Nanobody mutations at a strand surface of a Xanthomonas DUF2917 domain-containing protein

The nanobody covers a set of strands and adjoining loops on a DUF2917 domain-containing protein from Xanthomonas. This surface combines a hydrophobic, methionine-containing patch with polar sites formed by two histidines, a glutamate, a serine and an arginine. All structures and effects described here are computed rather than measured, with each outcome resting on a model's assessment of the predicted interface.

Target sequence: MTVGDATAWRQSPLGSYRIEVTAWEARMSLWVDTPQIVDVRAGTVLLRFDNSCWSLETAHWHSDVALELTLRKYPGDHRPAQVVAMLNCRDRSAMVASSTVCTFAELEHTLDCFLSTGEPSPPR

Starting nanobody sequence: QVQLVESGGGLVQAGGSLRLSCAASGSIFRFNSMGWYRQAPGKQRELVAVILRNFITDYADSVEGRSTISSDNAKNTVYLQLSSLKPEDTAVYYCNAARSRRGRPGEYDEYWGQGTQVTVSS

Folding the sequences together gives this model.
């Protein structure tokens, strides 16, 4: 599943941070877009996923440091199907599913724990 | 219908302080972000401060250290405290809110207030 054509999500509004995506094909025509976040001026990766099965579904910048991601983990049959993470790129902290706060270093584990509960996606 | 109503603007001397309020017609928890923008005559509207679900606050460089954004969830109101005001802060200040579209977490609707004038005299 790919993000739409809009490229505004690639870079933060003032350019301090950038989302890079490594796309790979997991099965026939099933693509995973594994994201990482880069501090543009430092040239360093702030956030990466050790498990490349985490895929970016959508991204939205609320400010130059505040990024909201919707993520899915291949093979995609988990409940919930998608998880929202709100990221503070300045502090390197995140809030998963509007409830659990963690650091960027803890994010992948926190996301994995959320999936293991089997909780269905809430209605919108 | 979402309504955002700003108040608290006015005339103040340089070095002074003001608190702007933005009252929402309903729960502010429905918004992914709320914030303040300003527009001075002849300039483009610029972000002043943003707050995301009491998790993230961020400020424009021009007001960093002189402003605080906060929310009162019981009153469905977001505040912008401005201090050490300068003539350069003179502008119309607009409240903004963003809400993800139902069933489409990557798409957002934005809502704007009508604005409140802040004038800083030297």
């Amino acid at each position: 599943m790919t993000v739409g054509d809009a490229t505004a999500w690639r870079q933060s509004p003032l350019g301090s941070y950038r989302i890079e995506v490594t796309a790979w094909e997991a099965r026939m025509s099933l693509w995973v877009d594994t994201p990482q976040i880069v501090d543009v001026r430092a040239g360093t990766v702030l956030l990466r996923f050790d498990n490349s099965c985490w895929s970016l579904e959508t991204a939205h910048w609320h400010s130059d440091v505040a990024l909201e991601l919707t993520l899915r983990k291949y093979p995609g049959d988990h409940r919930p199907a998608q998880v929202v993470a709100m990221l503070n790129c300045r502090d390197r902290s995140a809030m998963v599913a509007s409830s659990t706060v963690c650091t960027f270093a803890e994010l992948e584990h926190t996301l994995d724990c959320f999936l293991s509960t089997g909780e269905p996606s809430p209605p919108r | 219908q979402v309504q955002l109503v700003e108040s608290g603007g006015g005339l103040v001397q340089a070095g002074g302080s003001l608190r702007l309020s933005c009252a929402a017609s309903g729960s502010i928890f429905r918004f992914n972000s709320m914030g303040w923008y300003r527009q001075a005559p002849g300039k483009q509207r610029e972000l002043v401060a943003v707050i995301l679900r009491n998790f993230i606050t961020d400020y424009a460089d021009s007001v960093e250290g002189r402003s605080t954004i906060s929310s009162d969830n019981a009153k469905n109101t977001v505040y912008l405290q401005l201090s050490s005001l300068k003539p350069e802060d003179t502008a119309v200040y607009y409240c903004n809110a963003a809400r993800s579209r139902r069933g489409r977490p990557g798409e957002y609707d934005e809502y704007w207030g009508q604005g409140t004038q802040v004038t800083v005299s030297s």

Numbering is sequential along each chain and follows no antibody scheme. At the start, binder N32 (CDR1) and Y108 (CDR3) hydrogen-bond to target E68, and binder S33 to target H62. In CDR2, L52, F55 and I56 cover the patch around target M86, while binder D58 forms a salt bridge with target R90. All mutations are made in the binder, and each mutant is compared with the parent sequence, the best design up to that point.

1. With N32R/L52G/E110D, predicted association with the target deteriorates sharply. The model cannot place this mutant reliably. In the parent, L52 rests against target H62, A66 and M86, so removing its side chain plausibly leaves a cavity, although the other mutations may contribute.

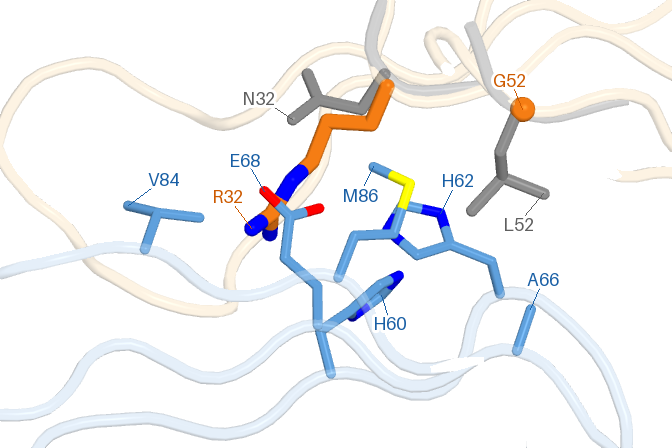
N32R/L52G overlaid on the parent pose near target H62, E68 and M86, with old side chains gray, new ones orange and target residues blue. Throughout, dashed lines are the polar contacts of just the one model drawn; the discussion ignores those that don't recur across predictions.

2. According to the prediction, N32Q/V50H makes the binder much worse at holding the target. Q32 loses the hydrogen bond to target E68. Binder H50 presses on target H62, which valine only grazed, and CDR2 contacts with target A66 and M95 disappear, suggesting that the larger ring displaces the loop.

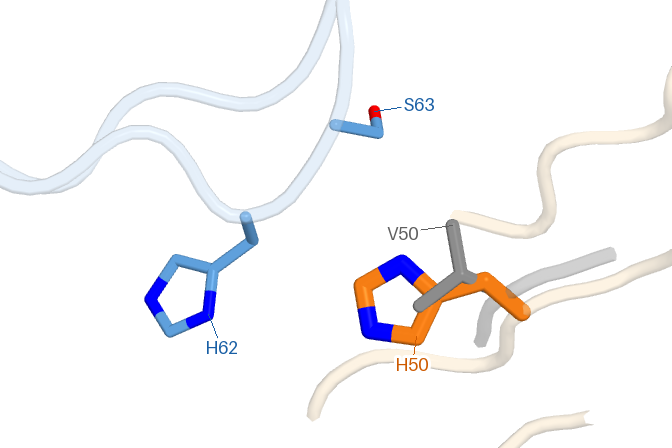
V50H beside target H62 and S63.

3. Here V50A/Y108I greatly lowers predicted binding, and no dependable pose emerges. The parent's Y108 lies against target H60 and H62 and hydrogen-bonds to target E68. Isoleucine has neither the ring nor the hydroxyl, which may explain part of the loss.

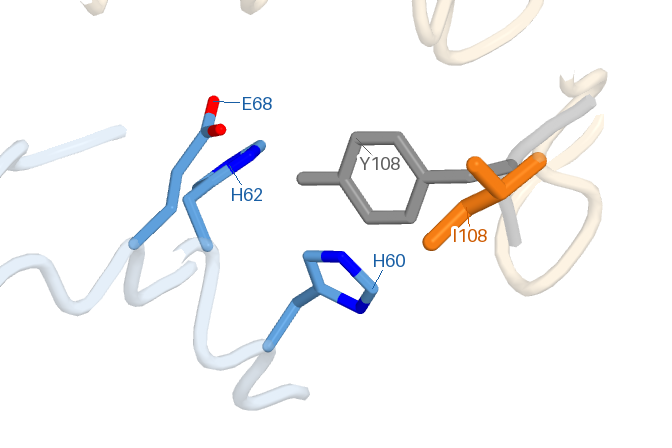
Y108I overlaid on the parent pose near target H60, H62 and E68.

4. The N32Y/Y108G mutant is predicted to engage the target far less strongly than the parent sequence does. Its placement is uncertain. Both side chains that hydrogen-bond to target E68 are replaced, probably leaving that carboxylate without a well-positioned partner.

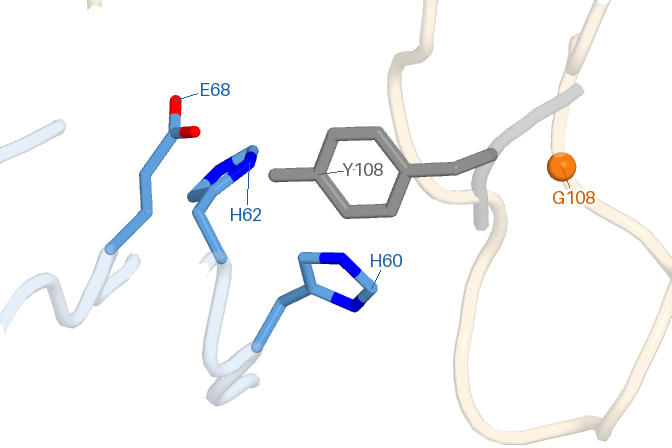
Y108G overlaid on the parent pose near target H60, H62 and E68.

5. With N32R/R53G, modelled association improves. R32 turns the hydrogen bond with target E68 into a salt bridge and reaches target V84, while G53 gives up most of the contact with target M95. Charge pairing may outweigh that loss, although the two mutations are not separated. This mutant becomes the parent sequence.

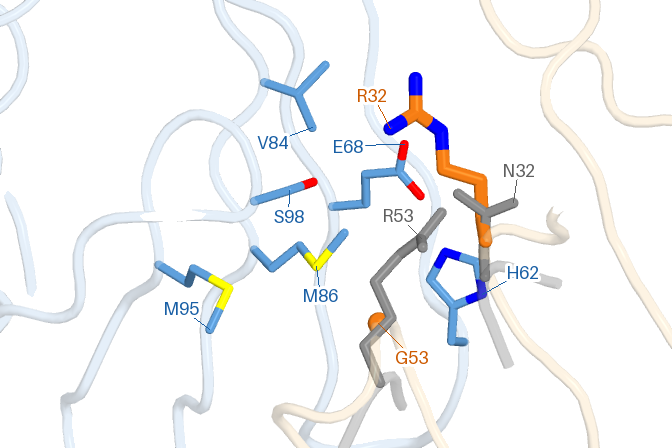
N32R/R53G with target E68, V84, M86 and M95.

6. In the prediction, F29S/I56V makes the binder worse at holding the target. Binder position 29 has no stable contact before or after. The shorter V56 keeps target A66 and N88 but loses L87, which binder F55 picks up. These small shifts do not clearly explain the decline.

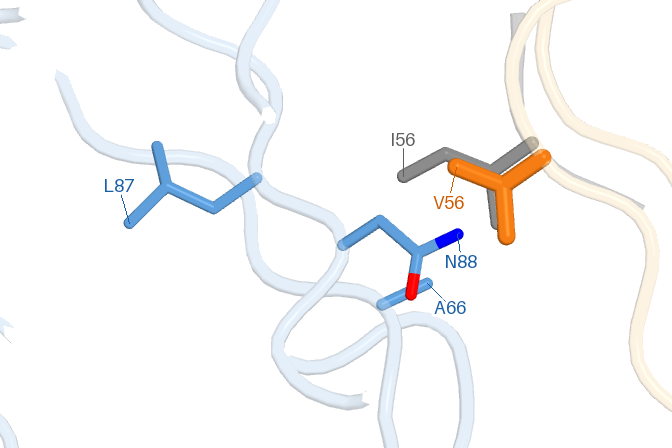
I56V beside target A66, L87 and N88.

7. Here R32N/G106Y/Y108H lowers computed binding substantially. Y106 adds contacts with target E57 and T58, and binder H108 hydrogen-bonds to target E68, but the salt bridge from position 32 reverts to a hydrogen bond. The added contacts apparently cannot make up for what is lost.

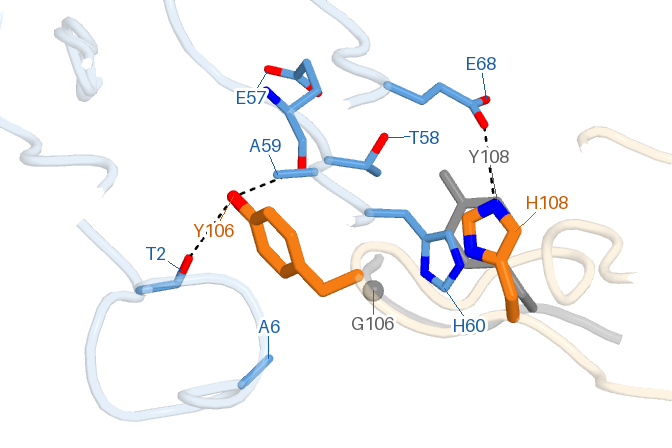
G106Y/Y108H with target E57, T58, H60 and E68.

8. The F29S/F31I/I56V mutant is expected to engage the target far more strongly than the parent sequence does. It differs from mutant 6 only by F31I, which therefore accounts for the turnaround in this background. Neither F31 nor I31 makes a stable target contact, so the effect may be indirect, perhaps through the shape of CDR1. Binder L52 regains its contact with target A66, while binder R32 packs less against target E68 but retains the salt bridge. All three mutations are carried forward in the new parent sequence.

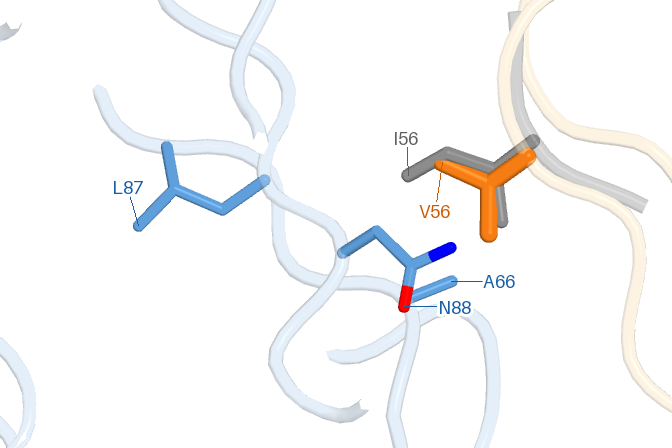
I56V with target A66, L87 and N88.

9. With R32M/V50T/L52F, predicted association deteriorates markedly. Neutral M32 cannot form the salt bridge to target E68, and binder F52 now lies against that carboxylate, probably a poor exchange. Binder T50 gains contact with target S63 as framework L47 loses it.

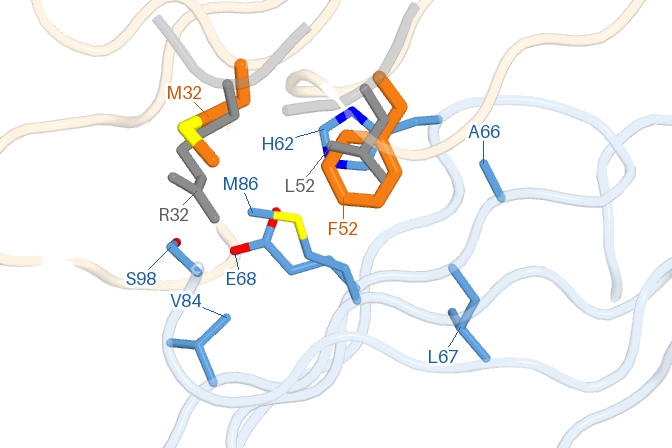
R32M/L52F near target H62, A66, E68 and M86.

10. According to the model, G53R/A98V/S100A weakens the binder's hold on the target. R53 only brushes target S98, binder V98 settles against target H62, and position 100 still has no stable contact. Binder Y108 loses its contact with that histidine, which hints at crowding.

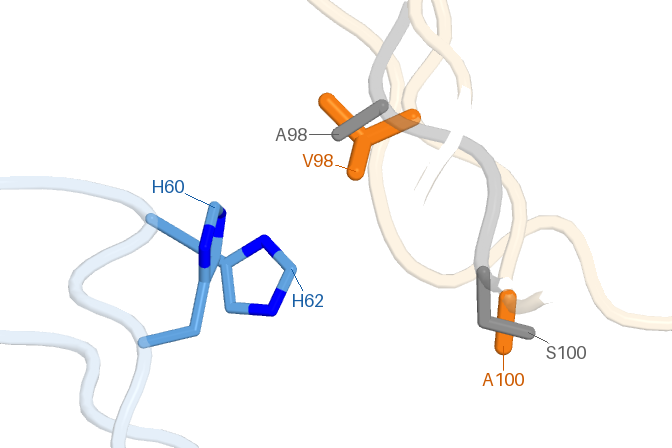
A98V/S100A near target H60 and H62.

11. Here G53M/A98D/E110D sharply lowers predicted binding. M53 gains contact with target S98, and binder D98 hydrogen-bonds to target H60, while binder D110 loses a marginal contact there. The contacts do not explain so large a loss, though partly burying the aspartate at 98 may be costly.

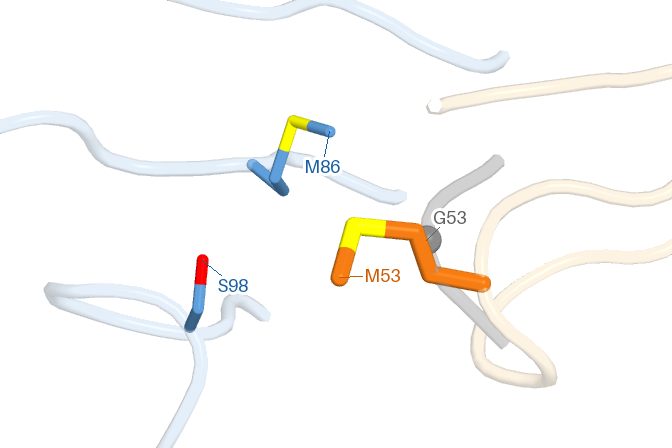
G53M beside target M86 and S98.

12. The R32N/Y108R mutant engages the target less strongly in the model than the parent sequence does. N32 still hydrogen-bonds to target E68, but the salt bridge is gone. Binder R108 bonds to the backbone of target W61, giving up tyrosine's contacts with target H62 and E68. Poorer pairing of the glutamate is a likely cause.

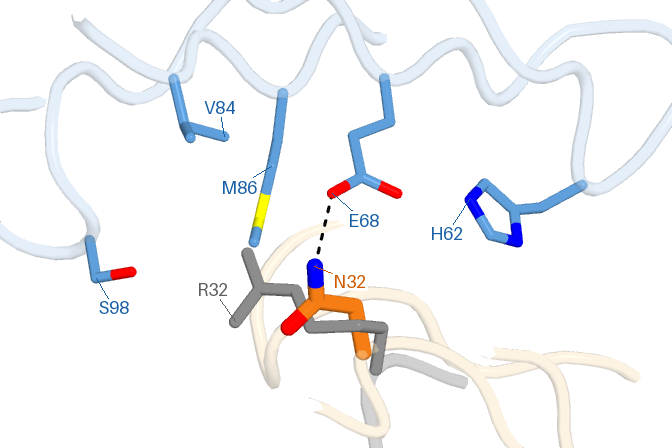
R32N near target H62, E68 and M86.

13. With S33T/L52F/D58N, computed association deteriorates severely, and the pose is unresolved. N58 lacks the charge that pairs with target R90, and the added methyl of binder T33 may disturb the hydrogen bond to target H62. L52F, shared with mutant 9, may also contribute.

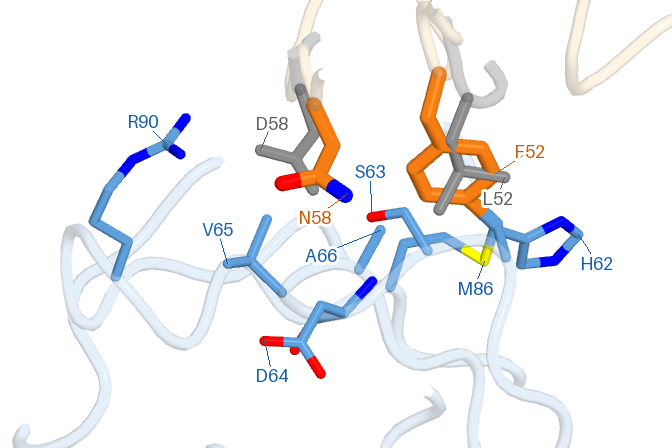
L52F/D58N with target H62, S63, M86 and R90.

14. By the prediction, G53W/F55Q/P105L leaves the binder much worse at holding the target, with no reliable placement. The parent's F55 covers target M86, S93, A94, M95 and V101, a largely nonpolar surface that probably suits glutamine poorly. Added bulk at 53 and replacement of the proline against target V84 could compound this.

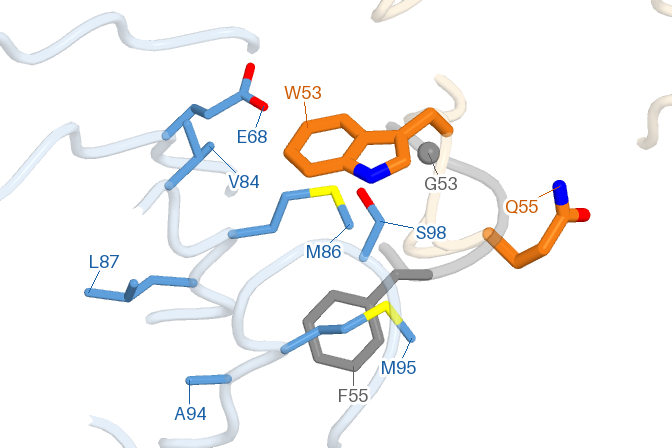
G53W/F55Q overlaid on the parent pose near target M86, A94 and M95.

15. Here L52Q/G106L greatly lowers expected binding, and the model settles on no clear pose. Q52 would bring a polar amide to target A66 and M86, while binder L106 adds bulk where glycine skims target T58 and T70. Either could be responsible.

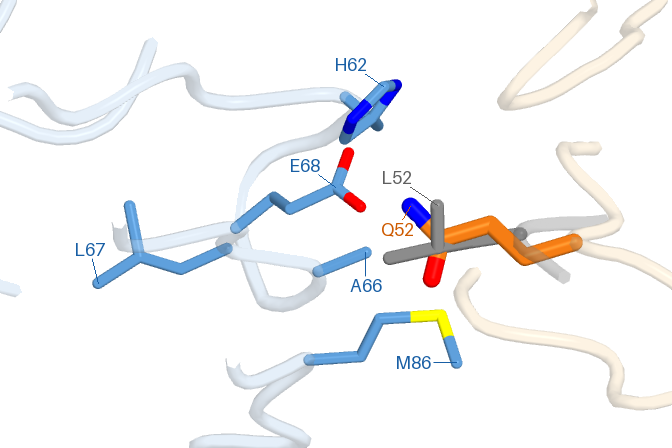
L52Q overlaid on the parent pose near target H62, A66 and M86.

16. The F55M/Y108R mutant is predicted to engage the target far more weakly than the parent sequence does. It cannot be positioned with confidence. Because mutant 12 keeps a pose with Y108R, suspicion falls on F55M: flexible methionine may not reproduce the ring's broad contact around target M95.

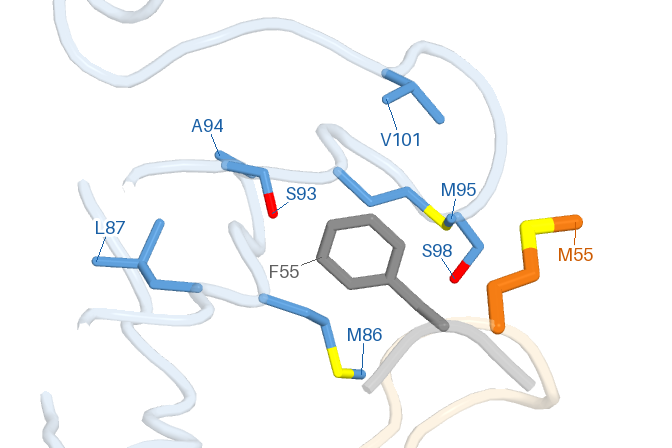
F55M with target M86, A94, M95 and V101.

17. With L52V/D58W/G106Q, modelled association deteriorates steeply, and the binder adopts a different pose. V52 moves to target E68 and V84, and position 58 abandons target S63, V65 and R90 for M86. Binder Q106 hydrogen-bonds to target W9, D33, L56 and E57, but these bonds apparently do not compensate for the original CDR2 fit.

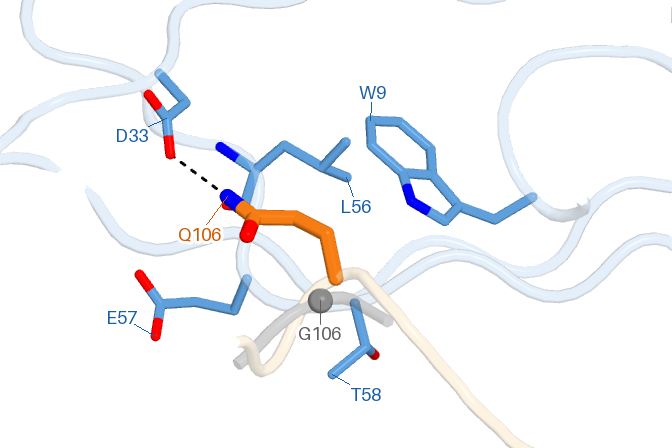
G106Q near target W9, D33, L56 and E57, with the parent overlaid on the new pose.

18. According to the prediction, R32S/G53R/P105R makes the binder far worse at holding the target. S32 offers target E68 only a hydrogen bond, binder R53 has no stable contact, and binder R105 loses proline's packing against target V84. Neither new arginine replaces the lost salt bridge, suggesting that positive charge helps only where it meets a partner.

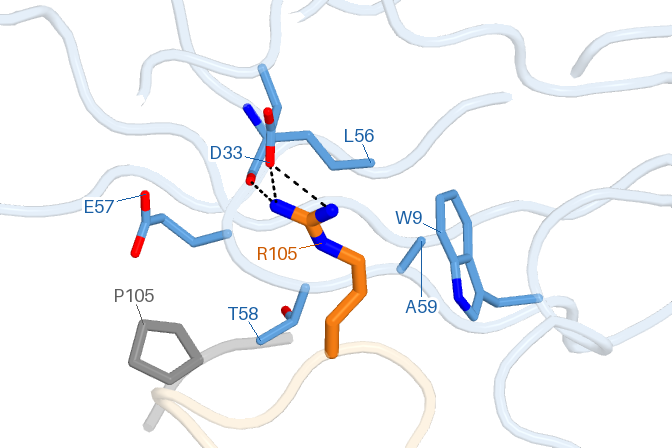
P105R near target E57 and T58, with the parent overlaid on the new pose.

The best design overall is mutant 8, which carries F29S/F31I/N32R/R53G/I56V. Its interface is modelled with confidence, and its predicted binding is far better than that of the starting nanobody.

Final sequence: QVQLVESGGGLVQAGGSLRLSCAASGSISRIRSMGWYRQAPGKQRELVAVILGNFVTDYADSVEGRSTISSDNAKNTVYLQLSSLKPEDTAVYYCNAARSRRGRPGEYDEYWGQGTQVTVSS

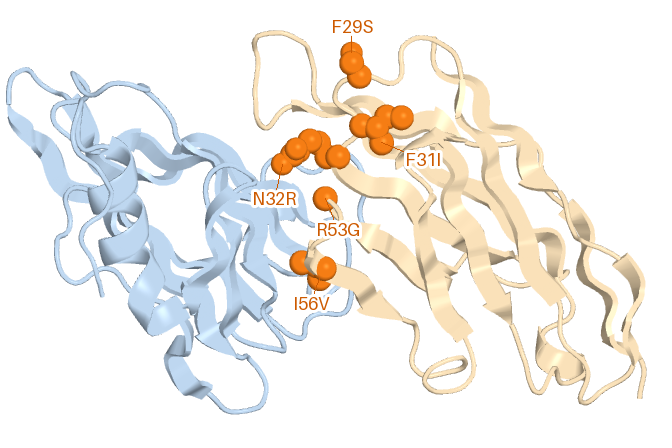
The final complex, with the target pale blue, the binder pale orange and the side chains that differ from the start as orange spheres.

The predictions favor a hydrophobic CDR2 core flanked by matched charges. Leucine at binder position 52 fits against target H62, A66 and M86, phenylalanine at 55 covers the patch around target M86 and M95, and a branched aliphatic residue at 56 meets target A66 and N88. Arginine at 32 pairs with target E68, and aspartate at 58 with target R90 and S63. Serine at 33 and tyrosine at 108 engage the target's histidine site, with the tyrosine also bonding to target E68, and proline at 105 rests on target V84. Isoleucine is favored over phenylalanine at 31 despite making no stable contact, and glycine suffices at 53.

The predictions disfavor neutralizing either salt bridge, changing the size or polarity of binder L52, removing the rings at 55 or 108, and adding bulk at 50, 53, 98 or 106, even when new contacts appear. Apart from F31I, these preferences are inferred from combined mutations and are less certain for any single position.